A binding site that mixes tyrosine rings and small aliphatic side chains with charged groups and exposed backbone poses a chemical problem: a partner must cover the greasy parts without leaving polar atoms buried and unpaired. Here the site belonged to a tRNA-intron lyase from Pleistophoridae, possibly a single domain of it, and the binder was a nanobody. Nothing was measured in a laboratory: the structures were computed, and every effect was judged from the predicted interface.

Target sequence: MNHQKKLIRIKSYLTAAGYEISDGIKYGTDLLIYTHDKNKVHAKYACLAYDKQSYLSVVAVQRVVNGAGKILIFGDVKDDEVVFWRVERLSKRNEGDRMSGDNGG

Starting nanobody: QVQLQESGGGLVQAGGSLRLSCKASGIRLRYREMTWYRQAPGKERELVALISPLGLTETVDSVKGRFTISRDNVQNTVYLEMNNLKPEDTAVYYCNAGRPNSSGEYWGQGTQVTVSS

Computed backbone of the complex, before any changes:
């Protein structure tokens, strides 16, 4: 599934679940996700639709996102279901960590 | 009519395990922020664990590593797996179904968990 089709599916899921969303371009992500009224609070999550992003690009985005007090997550579509996971703390020492969309934990 | 039914509470010895269930009717739990709370006698109700519609979980530090929240969308049920139970875990446990950015939460009636030393 291409990135734009994934993003459509992710947006549809988020709105059905009652989240407010806006674009995340300011943070290098696809979406911002609000857990309360977006006119009253800052977004809690910044979301990338998973597209096999490189380790270094994820580290760069994570720094911007975490610096703004937000949590970076991936969204994907697996077996026709929308799924999400947190990007764990990344460091250069752990370059093999957290780069795949298949992280179960 | 929306109903949340907790079950699985009871008396257990310290170090033991219990699994609480919260089965819903009248709503789909898939799109809900599901939270387990507990209230011990004379204390305020406190958050124990939650699972969001994103499938992301949070647990309070006092139970981290011992309690696990999960959701089964097919059975429309949320679980709290409680391991290595301590007397301090003794409380009535409540299931709560909420939504991000909106009002209209639902509560179960609670299930008693008693951990003896």
């Amino acid at each position: 599934m291409n990135h734009q089709k994934k993003l459509i599916r992710i947006k549809s899921y988020l709105t059905a679940a009652g989240y407010e969303i806006s674009d995340g371009i300011k943070y290098g992500t696809d979406l911002l996700i609000y857990t309360h009224d977006k006119n009253k609070v800052h977004a809690k999550y910044a979301c990338l639709a998973y597209d096999k992003q490189s380790y270094l690009s994820v580290v760069a985005v994570q720094r911007v996102v975490n610096g703004a007090g937000k949590i970076l997550i991936f969204g994907d579509v697996k077996d026709d279901e929308v799924v999400f996971w947190r990007v764990e703390r990344l460091s250069k020492r752990n370059e093999g960590d957290r780069m795949s969309g298949d992280n179960g934990g | 009519q929306v109903q949340l039914q907790e079950s699985g509470g009871g008396l257990v010895q310290a170090g033991g395990s219990l699994r609480l269930s919260c089965k819903a009717s009248g709503i789909r739990l898939r799109y809900r922020e599901m939270t387990w709370y507990r209230q011990a006698p004379g204390k305020e109700r406190e958050l124990v664990a939650l699972i969001s519609p994103l499938g992301l979980t949070e647990t309070v530090d006092s139970v981290k590593g011992r309690f696990t929240i999960s959701r089964d969308n097919v059975q429309n049920t949320v679980y709290l797996e409680m391991n290595n139970l301590k007397p301090e875990d003794t409380a009535v446990y409540y299931c709560n179904a909420g939504r991000p950015n909106s009002s209209g939460e639902y509560w179960g009636q609670g299930t008693q968990v008693t951990v003896s030393s």

Numbering is sequential along each chain, not by an antibody scheme. In the starting model, CDR1 lay against the target helix bearing Y13, A16 and A17. CDR2 reached from there across target Y19 to strand residues Y45, F84, W85 and R86, while CDR3 hydrogen-bonded to target A16 and the Y34–D37 stretch. All substitutions were in the binder, and each mutant was built from the running best and compared with it.

The first mutant, L56→F in CDR2, outperformed the start in silico and became the running best. Leucine had rested on target Y45, W85 and R86; phenylalanine kept these and also reached I73 and F84. The broader ring probably filled this largely hydrophobic patch better, although binder N101 lost some contacts with target Y34 and T35.

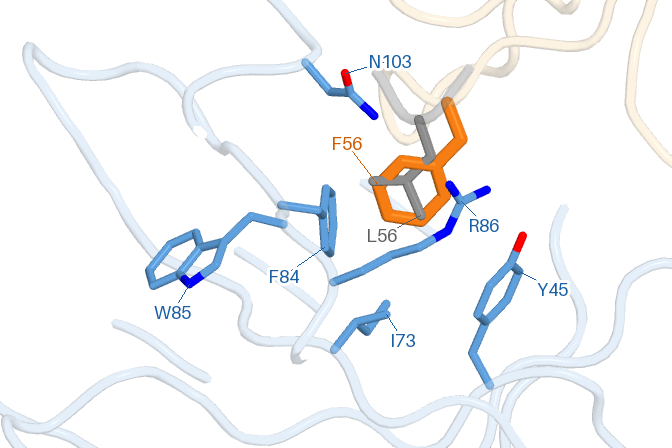
L56→F beside target Y45, I73, F84, W85 and R86, with the old side chain gray, the new one orange and target residues blue. Throughout, dashed lines are the polar contacts of just the one model drawn; a bond that most other predictions lack is treated as absent in the text.

With F56→I and N101→G in CDR3, predicted binding was weaker. Isoleucine retained only target Y45 from the ring's patch, glycine made a backbone hydrogen bond to target H36 where asparagine had packed, and the pose shifted. Either substitution could have contributed.

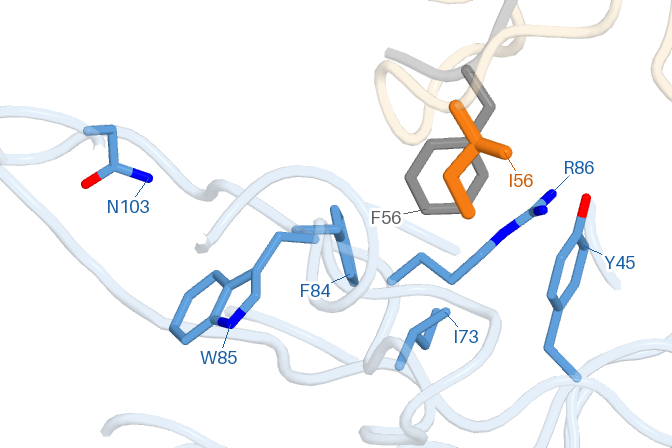
F56→I beside target Y45, I73, F84, W85 and R86.

G55→P in CDR2 lowered predicted affinity. Glycine had only grazed target N103 and G104, proline made no stable contact, and binder R30 lost its backbone hydrogen bond to target Y13. Proline restricts the backbone and may have distorted the turn between binder L54 and F56.

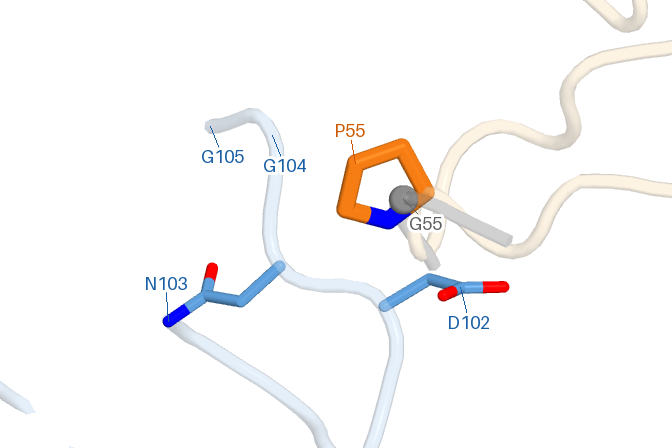
G55→P near target D102, N103, G104 and G105.

Combining P53→Y in CDR2 with R99→W in CDR3 was predicted to be severely damaging. Proline had sat against target A17 and Y19 with a backbone hydrogen bond to Y13, and arginine had bonded to the backbone of target A16 and A17. The mutant could not be placed reliably, perhaps because large rings did not fit against the helix.

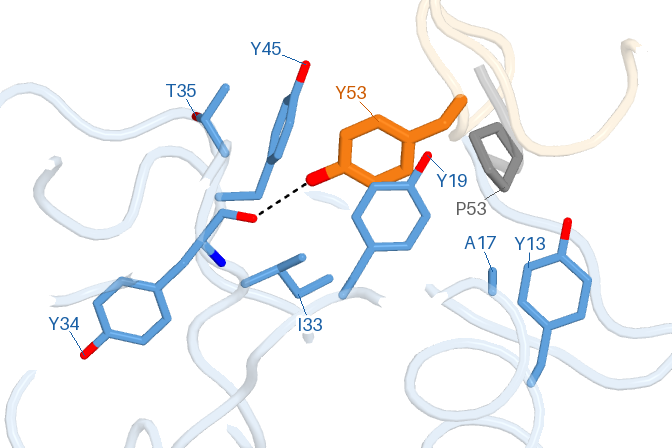
P53→Y among target Y13, A17, Y19, Y34, T35 and Y45.

The set L29→V, S52→N, F56→I and G104→A left predicted affinity about level, and the running best stayed. Isoleucine again touched only target Y45, but N52 hydrogen-bonded to that tyrosine, and binder N101 gained bonds to the target backbone at Y34, T35 and D37. These gains may have offset the lost ring. Binder positions 29 and 104 had no lasting contact before or after.

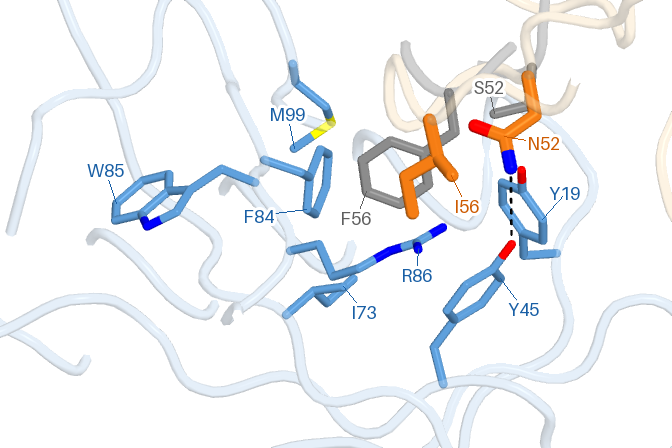
F56→I and S52→N beside target Y19, Y45, I73, F84, W85 and R86.

After Y31→H in CDR1 and L54→Y in CDR2, the modelled interface deteriorated sharply, leaving no dependable pose. Y31 had covered target Y13, A16 and A17, and L54 had nestled among target Y19, Y45 and F84. Histidine offers less nonpolar surface and tyrosine needs more room than leucine, so either could have been responsible.

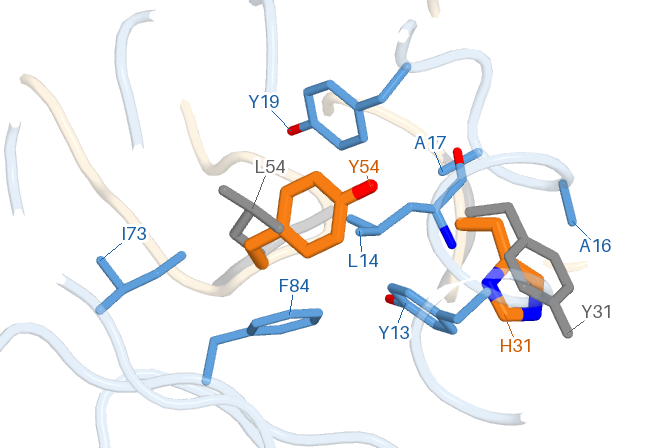
L54→Y and Y31→H laid onto the earlier pose, with target Y13, A16, A17, Y19 and F84.

The mutant carrying G55→L and R99→H greatly underperformed in silico. Leucine merely brushed the end of the target chain. Histidine lay on target G18 without arginine's bonds to the A16 and A17 backbone, plausibly because it was too short to reach those carbonyls. The effect of crowding position 55 could not be separated from this loss.

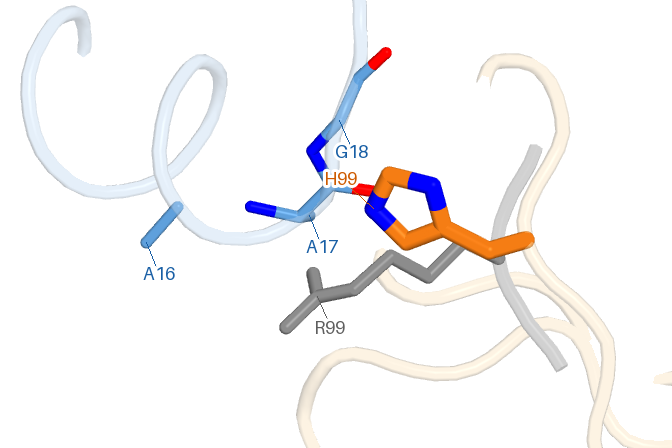
R99→H beside target A16, A17 and G18.

E33→N in CDR1 together with G98→R in CDR3 was predicted to be advantageous, and both passed into the running best. Neither original residue had held a contact; N33 just grazed target Y19, and R98 stayed clear. The contacts did not explain the gain, though removing a negative charge near the interface may have helped.

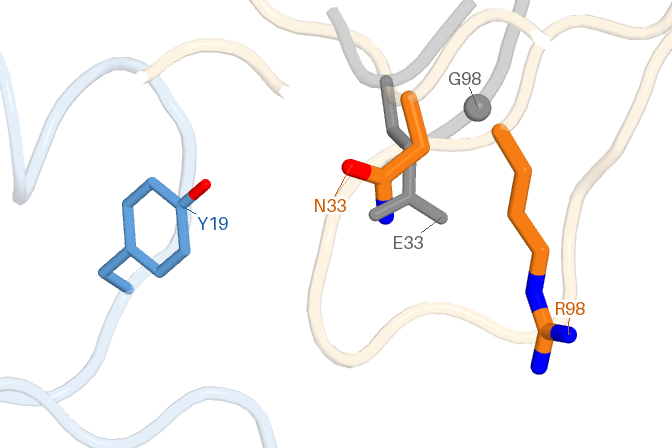
E33→N and G98→R, with target Y19.

S52→I in CDR2 made little difference to predicted binding and was not kept. Serine had skimmed target Y19, and isoleucine skimmed Y19 and Y45, while the salt bridge from binder E58 to target K44 disappeared. The extra hydrocarbon apparently found little to pack against.

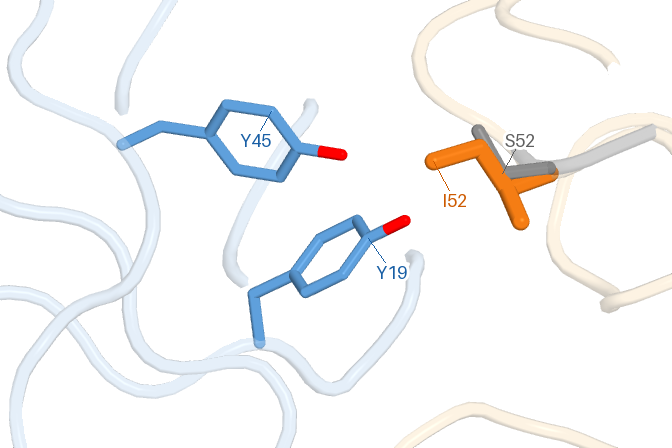
S52→I beside target Y19 and Y45.

R30→Q in CDR1 was predicted to be tolerated, with no gain, so arginine remained. Glutamine gave up the packing on target Y13 but preserved the backbone hydrogen bond to it. A main-chain bond can survive a change of side chain, which may explain the indifference.

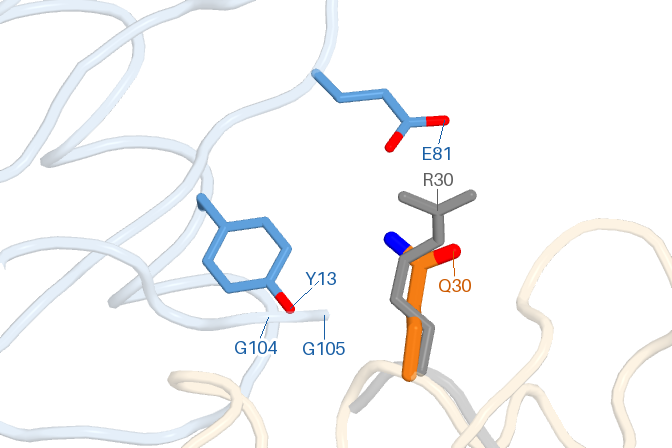
R30→Q near target Y13 and E81.

Predicted affinity was also essentially unchanged by E58→D in CDR2, which was set aside. The shorter acid lost the salt bridge to target K44. Exposed ion pairs compete with water, and this one seemed to contribute little.

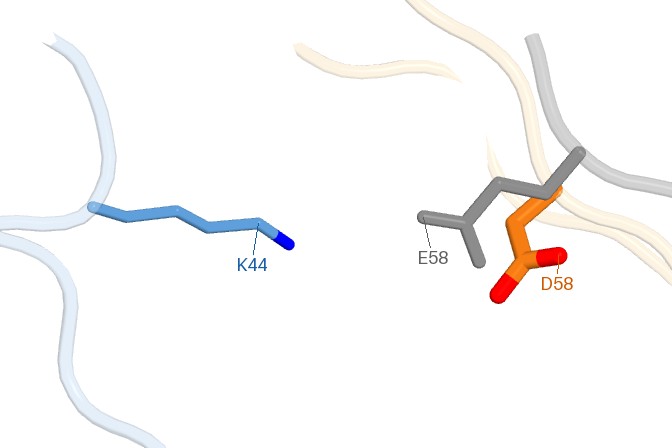
E58→D and target K44.

G55→F underperformed the running best in silico. Neither residue held a contact with the target, so the contacts offered no explanation. As with proline, the cost may have lain within the loop, since glycine can adopt backbone angles that other residues resist.

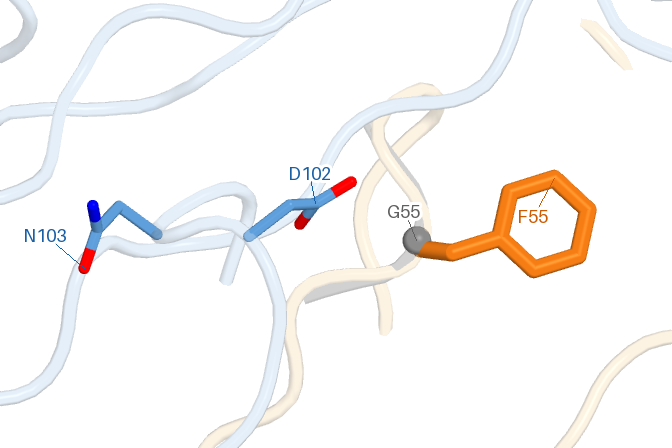
G55→F near target D102 and N103.

S52→R weakened predicted binding. In place of serine's light touch on target Y19, arginine packed on G18 and Y19 and hydrogen-bonded to the backbone of G18 and T35, but the nanobody sat in a different pose. Accommodating the long side chain probably cost more than its new contacts returned.

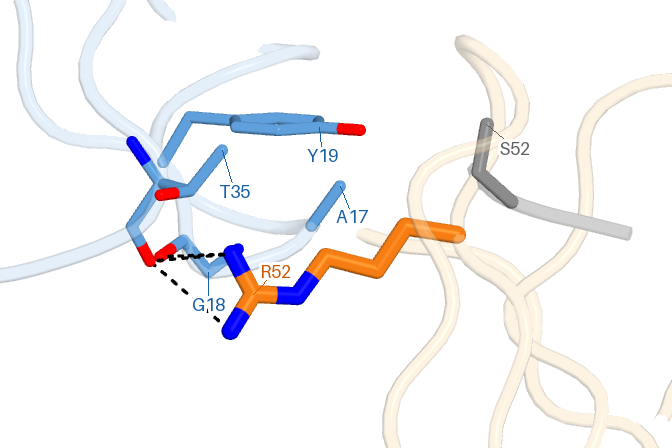
S52→R among target A17, G18, Y19 and T35.

For N33→M with F56→Q, predicted affinity was far lower, and no convincing pose emerged. N33 had been at the edge of target Y19, whereas F56 had covered the patch around target Y45 and F84. A polar amide would suit that patch poorly, although methionine may have shared the blame.

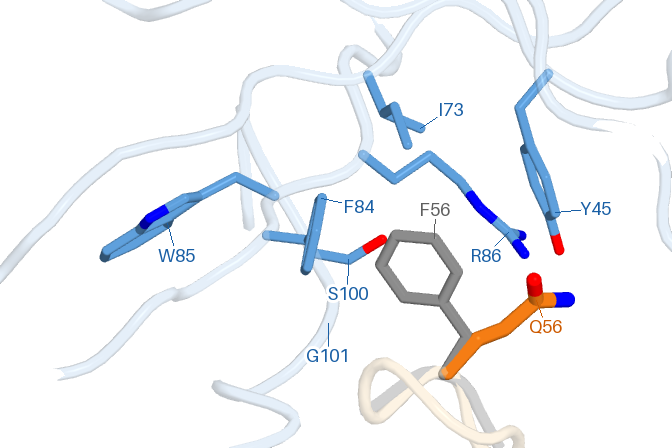
F56→Q laid onto the earlier pose, with target Y45, I73, F84, W85 and R86.

Y31→W, P53→Q, G55→S and N101→L together were predicted to be highly damaging. The first two replaced residues fitted to the target helix, the third removed the loop glycine, and the last removed an amide that had bonded to the backbone of target G18 and H36. Leucine's side chain cannot make such bonds, but without a trustworthy pose no single cause could be assigned.

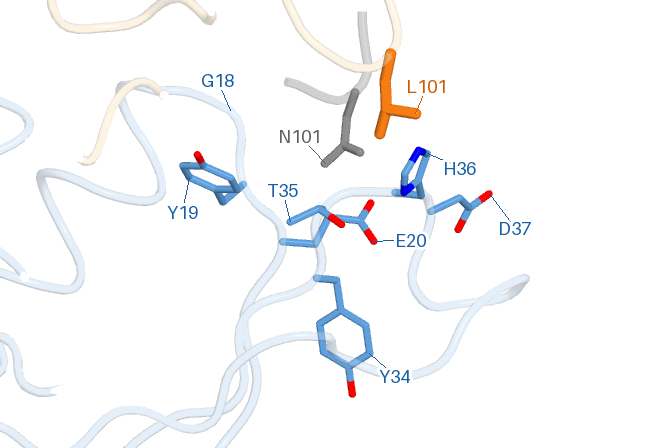
N101→L laid onto the earlier pose, with target G18, Y19, Y34, T35, H36 and D37.

With P53→Y, L54→F, F56→W and P100→T, the modelled interface deteriorated drastically, and the binding position became uncertain. Binder P53, L54 and P100 had all packed on target Y19, with F56 on the neighboring strands. Enlarging three close-set CDR2 residues may have overfilled the space.

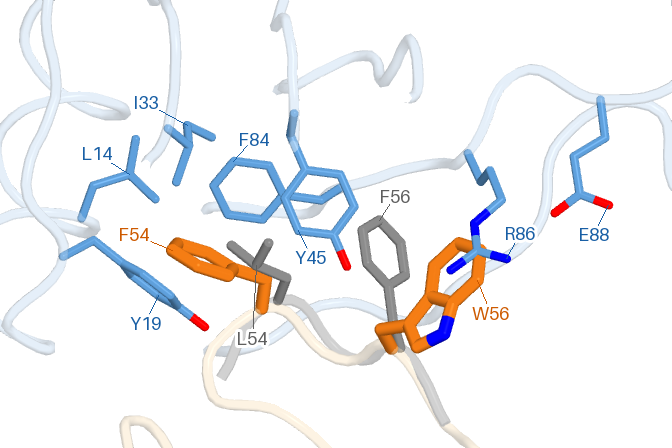
L54→F and F56→W laid onto the earlier pose, with target L14, Y19, Y45, F84 and R86.

R28→L and R32→F in CDR1, with S103→E and G104→E in CDR3, gave stronger predicted binding and formed the new running best. None of these positions held a target contact before or after. The pose shifted, however: binder P53 gained packing on target Y13, R99 packed on target A17, and N101 bonded to the backbone of target Y34, while the E58 salt bridge was lost. The effect was presumably indirect, through loop shape or charge, and belonged to the group as a whole.

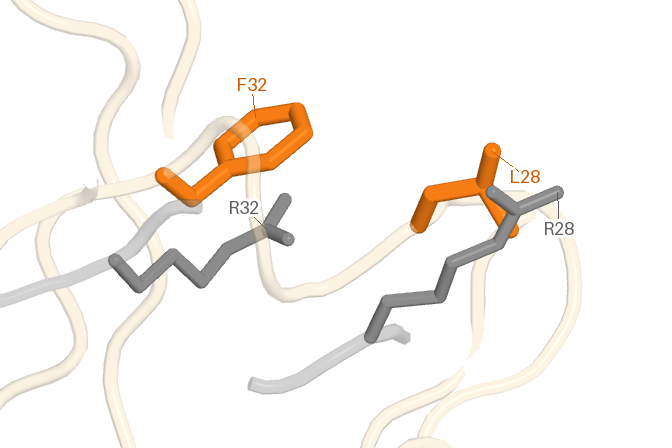
R28→L and R32→F, with no target residue close enough to be drawn.

The combination R30→L, I51→T, G55→Q and R99→L made predicted binding much weaker, and the pose moved. L30 kept both arginine's contacts with target Y13, position 51 stayed out of contact, and Q55 only grazed target D102. L99 lost the bond to the target A16 backbone and scarcely reached A17. That loss and the missing glycine were the likeliest causes, though neither was isolated here.

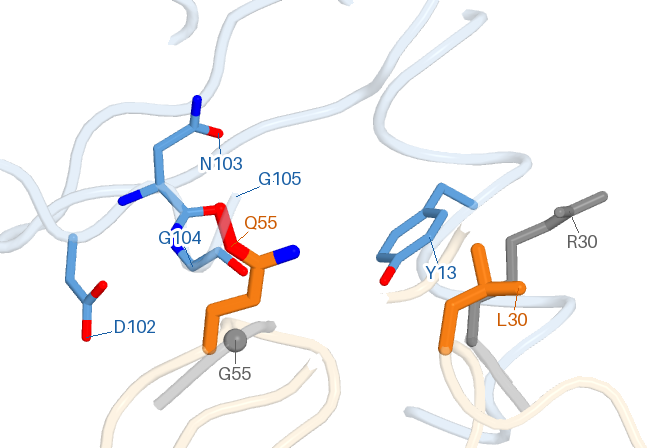
G55→Q and R30→L with target Y13, D102, N103, G104 and G105.

The best design overall thus carried R28→L, R32→F, E33→N, L56→F, G98→R, S103→E and G104→E. It far outperformed the start in silico, with a confidently predicted interface in which binder N33 hydrogen-bonded to target D37 and framework residue N73 to target E81.

Final nanobody: QVQLQESGGGLVQAGGSLRLSCKASGILLRYFNMTWYRQAPGKERELVALISPLGFTETVDSVKGRFTISRDNVQNTVYLEMNNLKPEDTAVYYCNARRPNSEEEYWGQGTQVTVSS

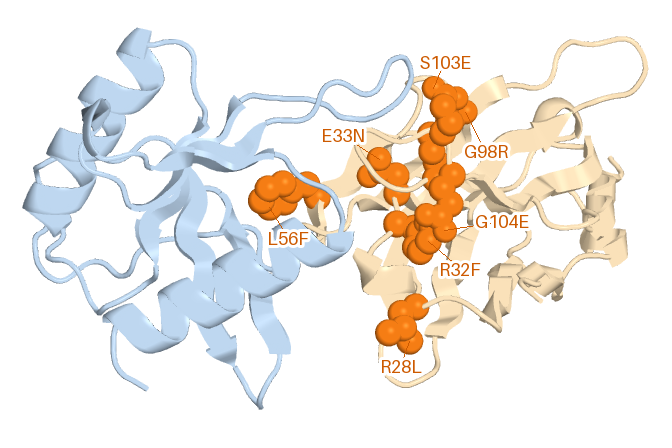
The whole final complex, with the target pale blue, the binder pale orange and side chains that differ from the start as orange spheres.

For this target, the predictions favored a fitted nonpolar center flanked by hydrogen bonds to the target backbone. The clearest preference was for phenylalanine at binder position 56, spanning target Y45, I73, F84, W85 and R86. Around it, they favored keeping Y31 on the target helix, compact P53, L54 and P100 around target Y19, and the hydrogen-bond donors R99 and N101, although these residues were only ever replaced in combinations. Binder positions 30 and 58 were more forgiving, and positions outside the contact surface offered gains in groups. The changes to avoid, by these predictions, were replacing G55, putting arginine at 52, crowding 53 and 54 with large rings, and stripping the polar groups from 99 and 101.